Engineer: The site has a lone tryptophan, set in a loop among aliphatic and charged residues. It belongs to a 2Fe-2S ferredoxin-type domain-containing protein from Burkholderiales, and the design is an 80-residue minibinder.

Target sequence: MSATFTVRLQRPGADPAQFEAPGDLPVLLAAERAGLAMESSCRNGTCRSCICLMEAGSVAYRIAWPGLSADEKHEGWILPCVAYATGDLALALPL

Starting binder: SPKAERIRRRLERWFERYGLSEEERERILKWLEDVIAQGGSKKALRVFLLIVLRHIIQHHGMSEEDKREFRRWIREVVAQ

Folding the sequences together gives this model.
């Protein structure tokens, strides 16, 4: 069984949610398995519909070119549809 | 608190500059109140302000100069 990480998810105007994300599953799919709706469209890292802010933790991508600008990467924005947790995460959804 | 009131006043200037709707303003300010009620930590305020910045960029557009000014302001809030 691969390593499993705890993801804490903050949503504007709602109580925080928490779910488990195996390190070999995209964070978006782990959230969906836990019954949490996250915005998505392309699910391949190009349309940015799934974007959220990672305030703590780390992720890895298995694609070469996630659709994030240099500023977004510096600020902690991630694309959960193609991001894999490499430790416990604290995420905040956009408005 | 004086810090929260300064943040509110600065946000209202951004709301006016970019023409945010009353619904947008109410949602954002209510969220600020929640952040402050939960302690108003520097980390929580940074998250809040970055998400507001992204919202303005995504739905209203924003000049490169204003993006830099907003980011500078976030750093000031976090440093205090």
């Amino acid at each position: 069984m691969s390593a499993t990480f705890t993801v804490r998810l903050q949503r504007p105007g709602a109580d925080p949610a928490q779910f488990e994300a195996p390190g070999d599953l995209p964070v978006l799919l782990a959230a969906e398995r836990a019954g949490l709706a996250m915005e998505s469209s392309c699910r391949n890292g190009t349309c940015r519909s799934c974007i959220c802010l990672m305030e703590a933790g780390s992720v890895a991508y298995r694609i070469a070119w996630p659709g994030l600008s240099a500023d977004e990467k510096h600020e902690g924005w991630i694309l959960p549809c193609v991001a894999y947790a490499t430790g416990d995460l604290a995420l905040a959804l956009p408005l | 608190s004086p810090k929260a009131e300064r943040i509110r006043r600065r946000l209202e200037r951004w709301f006016e500059r970019y023409g945010l709707s009353e619904e947008e303003r109410e949602r954002i300010l209510k969220w600020l109140e929640d952040v402050i009620a939960q302690g108003g930590s520097k980390k929580a305020l940074r998250v809040f302000l970055l998400i507001v910045l992204r919202h303005i960029i995504q739905h209203h557009g924003m000049s490169e100069e204003d993006k830099r000014e907003f980011r500078r302001w976030i750093r000031e809030v976090v440093a205090q």

How do they meet?

Analyst: Every structure and binding effect here is computed, not measured. Binder helix 2 lies against the target's P12 and L95. Helix 3 crosses the target's strand residues L53 and E55 and reaches that tryptophan, W77. Helices 3 and 4 both meet target E75.

Engineer: Is binder edit H55Y a gain, a loss or neutral for binding?

Analyst: Neutral, by prediction. Histidine and tyrosine both rest against target L95 from helix 3, so either ring seems to serve. Elsewhere, binder R71 gains packing against target E75, while binder I51 loses target A92. The starting sequence remains the working design.

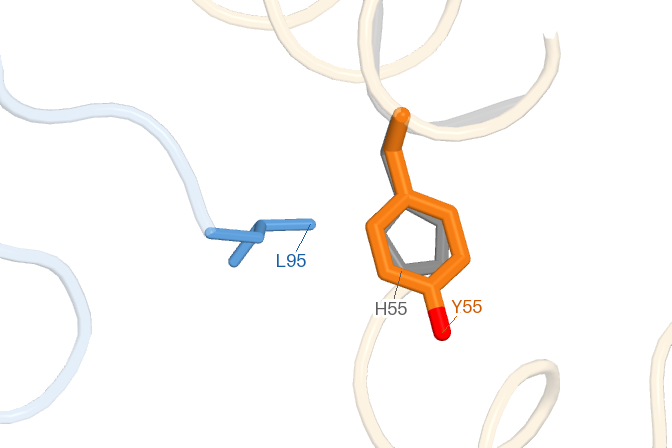
H55Y beside target L95, with the old side chain in gray, the new one in orange and the target in blue. The close-ups each come from a single predicted structure, whose polar contacts are dashed; only those that persist from model to model count as bonds in the text.

Engineer: Is binding worse or better with R46H?

Analyst: Predicted to be worse. The arginine, on helix 3, hydrogen-bonds to the backbone of target E75. Histidine may be too short to do that, though the mutant has no reliable modelled placement to confirm it.

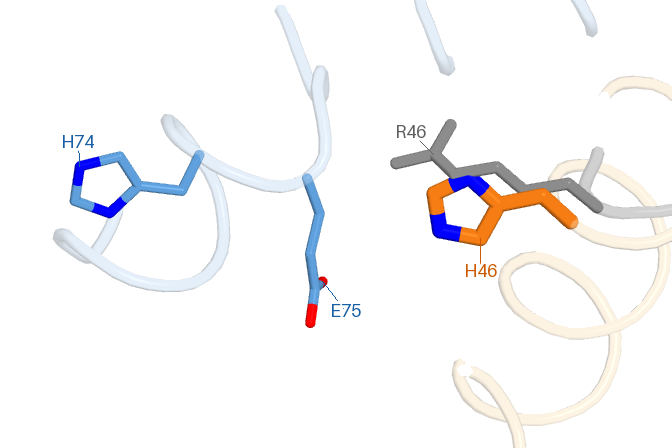
R46H with target H74 and E75.

Engineer: Does R71G improve recognition of the target?

Analyst: No, predicted recognition worsens. Binder R71, on helix 4, forms a salt bridge with target E75. The mutant's position is uncertain, but glycine removes the charge and tends to loosen helices, and either could matter.

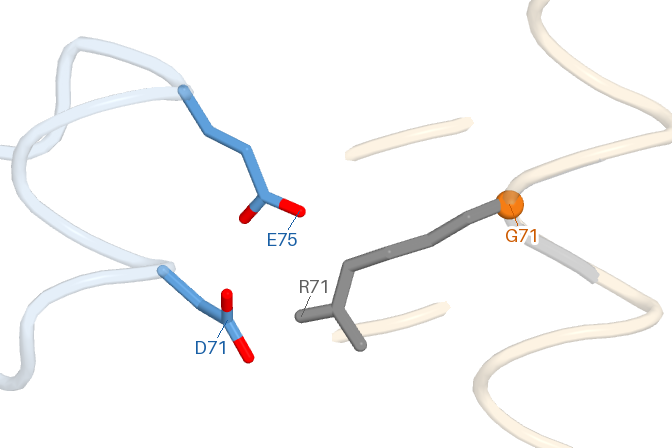
R71G laid onto the earlier design's pose, with target D71 and E75.

Engineer: How would you label R71E: gain, loss or neutral?

Analyst: A predicted loss. No dependable complex emerges. Glutamate would put a negative charge where arginine pairs with target E75, plausibly turning attraction into repulsion.

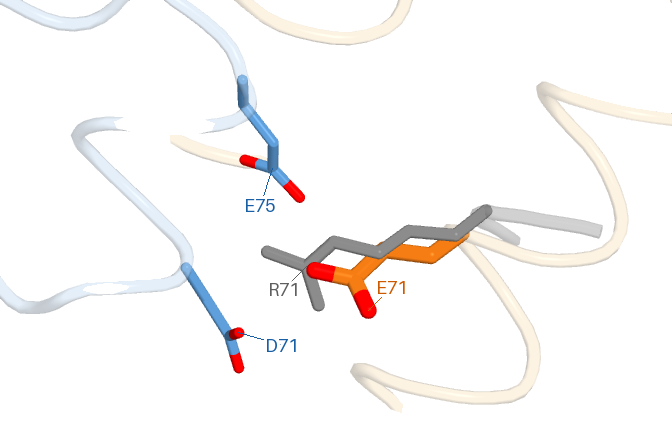
R71E with target D71 and E75.

Engineer: Does L50W make binding worse or better?

Analyst: Worse, as modelled. Binder L50, on helix 3, fits against target L53 and E75. Tryptophan is also hydrophobic but much bulkier, so crowding is a reasonable guess, with no trustworthy mutant structure to check it against.

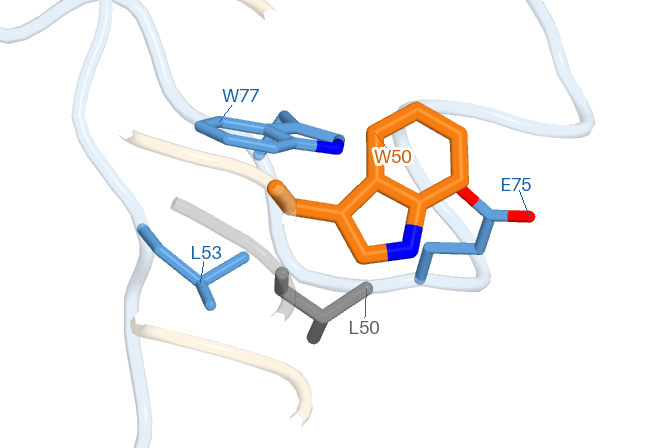
L50W with target L53, E75 and W77.

Engineer: Is the target recognized better with K43H?

Analyst: No, predicted recognition is about the same. The helix 3 lysine lies against target E55. Histidine keeps that contact and adds a hydrogen bond to it, while binder R71 gains packing on target E75. The new bond may merely offset the lost positive charge, and the edit is not kept.

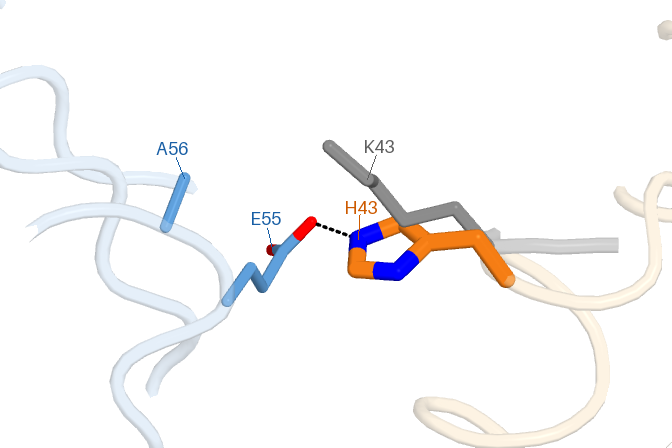
K43H with target E55 and A56.

Engineer: And K43T: gain, loss or neutral?

Analyst: Computed as neutral. Threonine still touches target E55 despite being short and uncharged. Lysine, histidine and threonine fare alike, which suggests this position needs neither length nor charge.

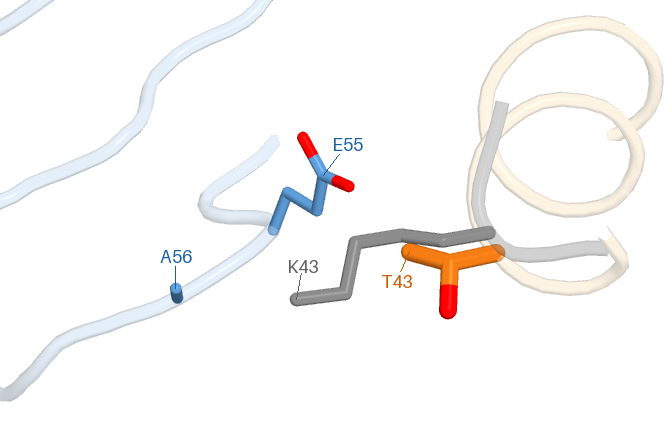
K43T with target E55 and A56.

Engineer: Is binding worse or better with L50D?

Analyst: Far worse, in the prediction. The mutant cannot be placed with confidence. Aspartate would take a hydrophobic partner away from target L53 and bring a negative charge toward target E75. Together with L50W, this suggests the spot suits a nonpolar side chain of moderate size.

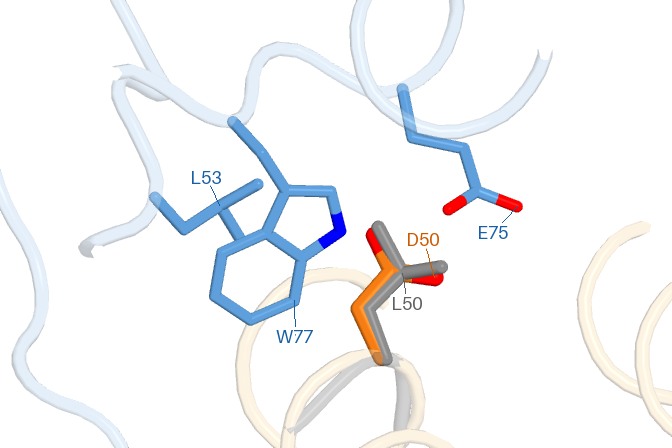
L50D laid onto the earlier design's pose, with target L53, E75 and W77.

Engineer: Does R71Y confer improved recognition?

Analyst: No, recognition is expected to worsen. Tyrosine offers bulk and a hydroxyl but cannot reproduce the salt bridge to target E75. The mutant's arrangement is unresolved, yet the missing positive charge is something it shares with the glycine and glutamate versions.

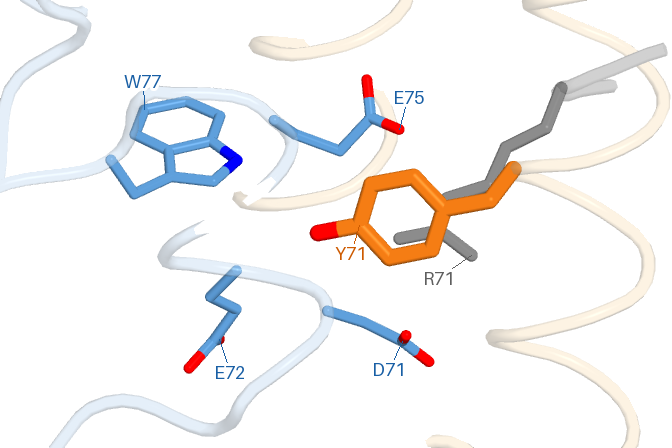
R71Y with target D71, E72, E75 and W77.

Engineer: Does R46K count as a gain, a loss or neutral?

Analyst: A loss in predicted binding. Lysine keeps the positive charge, so charge alone seems insufficient here. The hydrogen bond to the backbone of target E75 may depend on arginine's reach and flat guanidinium group, although the mutant gives no firm geometry to inspect.

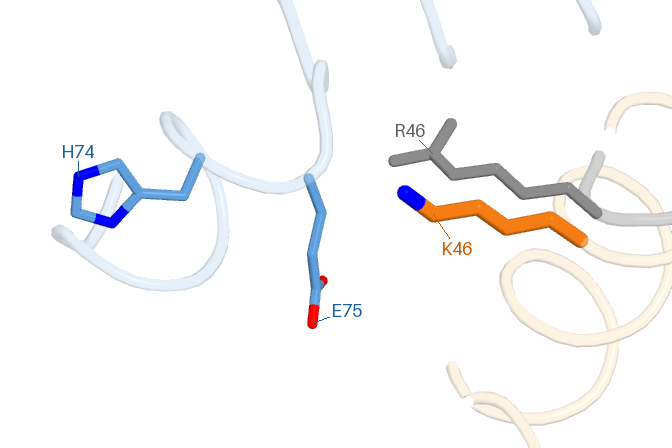
R46K with target H74 and E75.

Engineer: With W31Y, is binding worse or better?

Analyst: Predicted to be better, and this mutant becomes the working design. On helix 2, tyrosine lies against target P12 and L95 just as tryptophan does. Aromatic rings suit proline and leucine surfaces, and the smaller ring may fit more easily, but the unchanged contacts don't explain the gain.

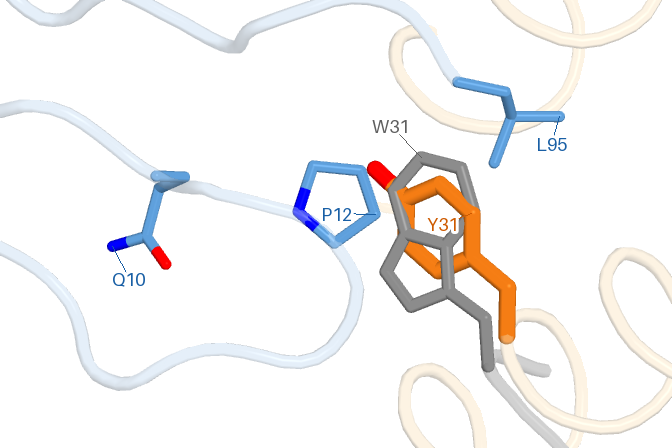
W31Y with target Q10, P12 and L95.

Engineer: With Y31 in the binder, does V47F improve recognition?

Analyst: No, modelled recognition worsens. Like valine, phenylalanine touches target L53 and E55 from helix 3, but its neighbours change. Binder R46 loses its hydrogen bond to the target's E75 backbone, binder L50 leaves target L53, and binder I51 trades target P94 for L53. The large ring probably nudges the helix out of position.

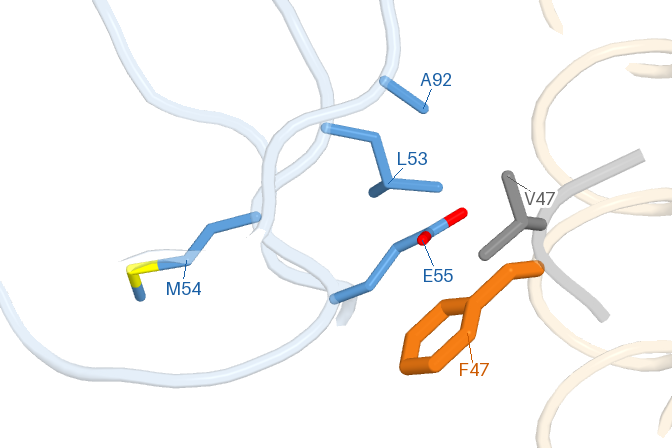
V47F with target L53, M54, E55 and A92.

Engineer: Gain, loss or neutral for R71N?

Analyst: A computed loss. In the working design, binder R71 lies against target D71 and E75 and forms salt bridges with both. Asparagine only grazes E75. A short, neutral side chain apparently cannot replace a long, positive one at this acidic patch.

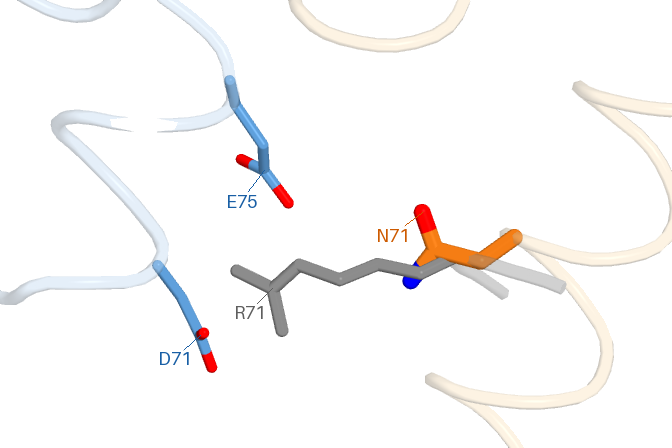
R71N with target D71 and E75.

Engineer: Is binding worse or better with R27W?

Analyst: Predicted to be far worse. Binder R27, on helix 2, only brushes target L95, and the mutant has no credible docked arrangement. So slight a contact doesn't account for so large a drop, which shows that a marginal residue is not necessarily free to change.

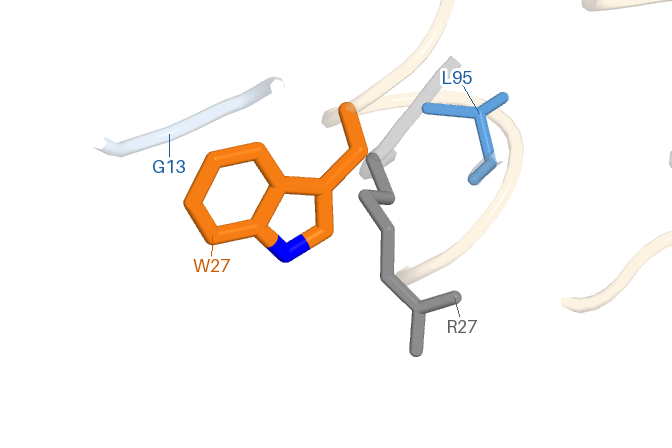
R27W with target G13 and L95.

Engineer: Does H59K give better recognition?

Analyst: No, predicted recognition is essentially unaffected. Neither histidine nor lysine keeps a consistent contact with the target from this part of helix 3, so the added charge presumably finds no partner. The working design retains H59.

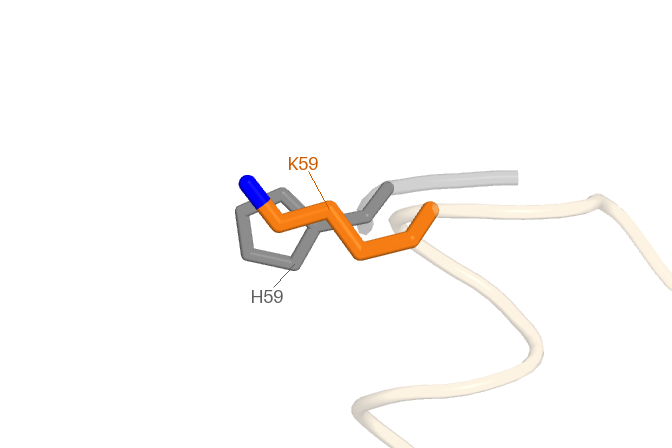
H59K, with no target residue close enough to be drawn.

Engineer: Which label fits R46I: gain, loss or neutral?

Analyst: Loss, according to the prediction. Isoleucine's side chain cannot donate the hydrogen bond that arginine makes to the backbone of target E75, and it finds no lasting contact of its own. Histidine and lysine also fall short, pointing to a preference for arginine itself.

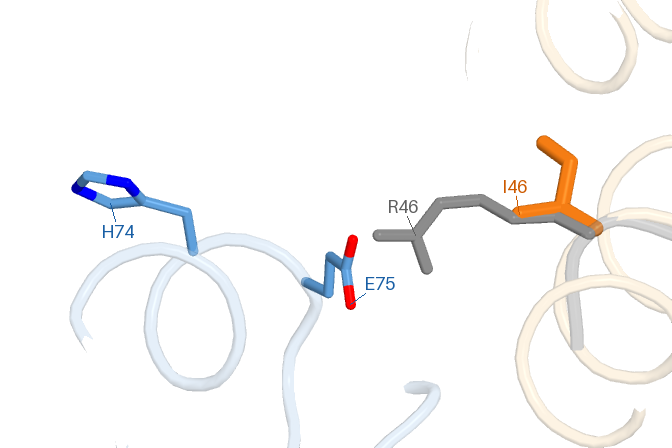
R46I with target H74 and E75.

Engineer: Does R54M leave binding worse or better?

Analyst: Far better, as predicted, and it joins W31Y in the working design. The helix 3 arginine lies against the target's I51, W77 and P94. Methionine keeps I51 and W77, gives up P94 and adds target E72. Binder Q58 also gains hydrogen bonds to target R48, including its backbone.

A flexible, nonpolar side chain probably suits the isoleucine and tryptophan surface better. In the starting model, binder R54 also sits near the like charge of target R48, so removing it may let Q58 engage. This mutant cannot separate those effects.

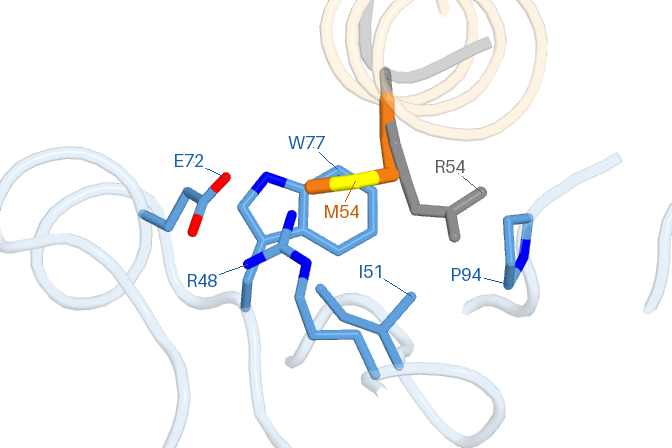
R54M with target R48, I51, E72, W77 and P94.

Engineer: Does V47N confer improved recognition?

Analyst: No, computed recognition stays about level, so valine remains. Asparagine keeps target L53 but loses E55. Meanwhile, binder K43 gains a hydrogen bond to the target's E55 backbone and binder I51 picks up target L53, which may compensate. Set beside V47F, this suggests size matters more than polarity here.

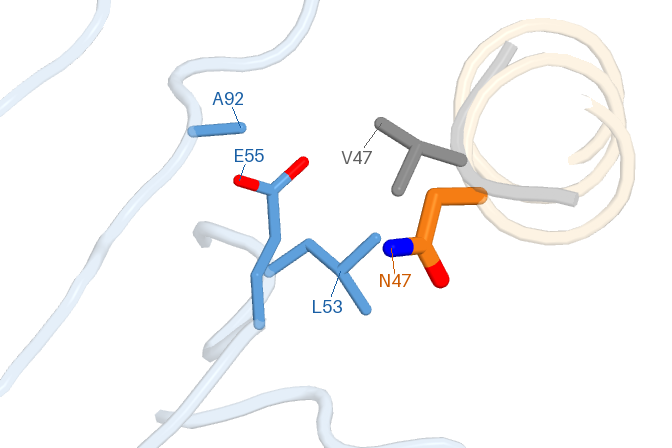
V47N with target L53, E55 and A92.

Engineer: Which design comes out best overall?

Analyst: The one carrying W31Y and R54M. It is predicted to bind far better than the starting design, and its interface is modelled with confidence.

Final binder: SPKAERIRRRLERWFERYGLSEEERERILKYLEDVIAQGGSKKALRVFLLIVLMHIIQHHGMSEEDKREFRRWIREVVAQ

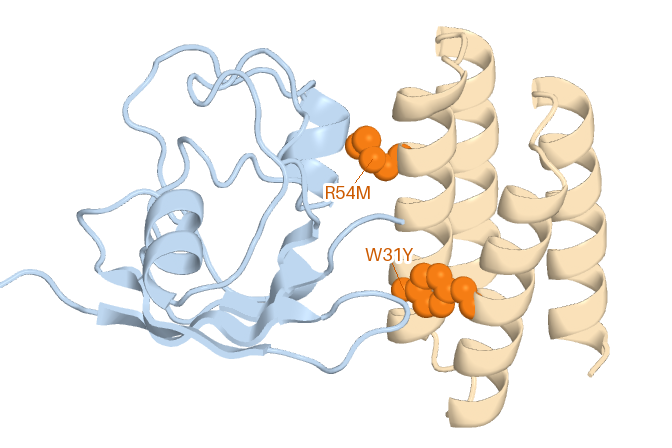
The whole final complex, with the target in pale blue, the binder in pale orange and the side chains that differ from the start as orange spheres.

Engineer: What does this target want from a binder?

Analyst: The predictions favor modestly sized side chains on its hydrophobic surface: methionine at binder position 54 against target I51 and W77, leucine at 50 against target L53, and tyrosine at 31 against target P12 and L95. Binder I28 and I51 also cover target L95, though no edit tests them.

They also favor arginine at binder position 46 for the backbone of target E75, and at 71 for the acidic pair of target D71 and E75. Binder Q58 supplies hydrogen bonds to target R48, but its own contribution is untested. Binder positions 43, 55 and 59 tolerate the replacements tried, and 47 accepts valine or asparagine.

In the binder, the predictions argue against large rings at 47 or 50, an acid at 50, tryptophan at 27, and replacing R46 or R71. Positive charge is favored where it meets the target's acidic helix, while beside target W77 and R48 they favor a neutral, hydrophobic side chain.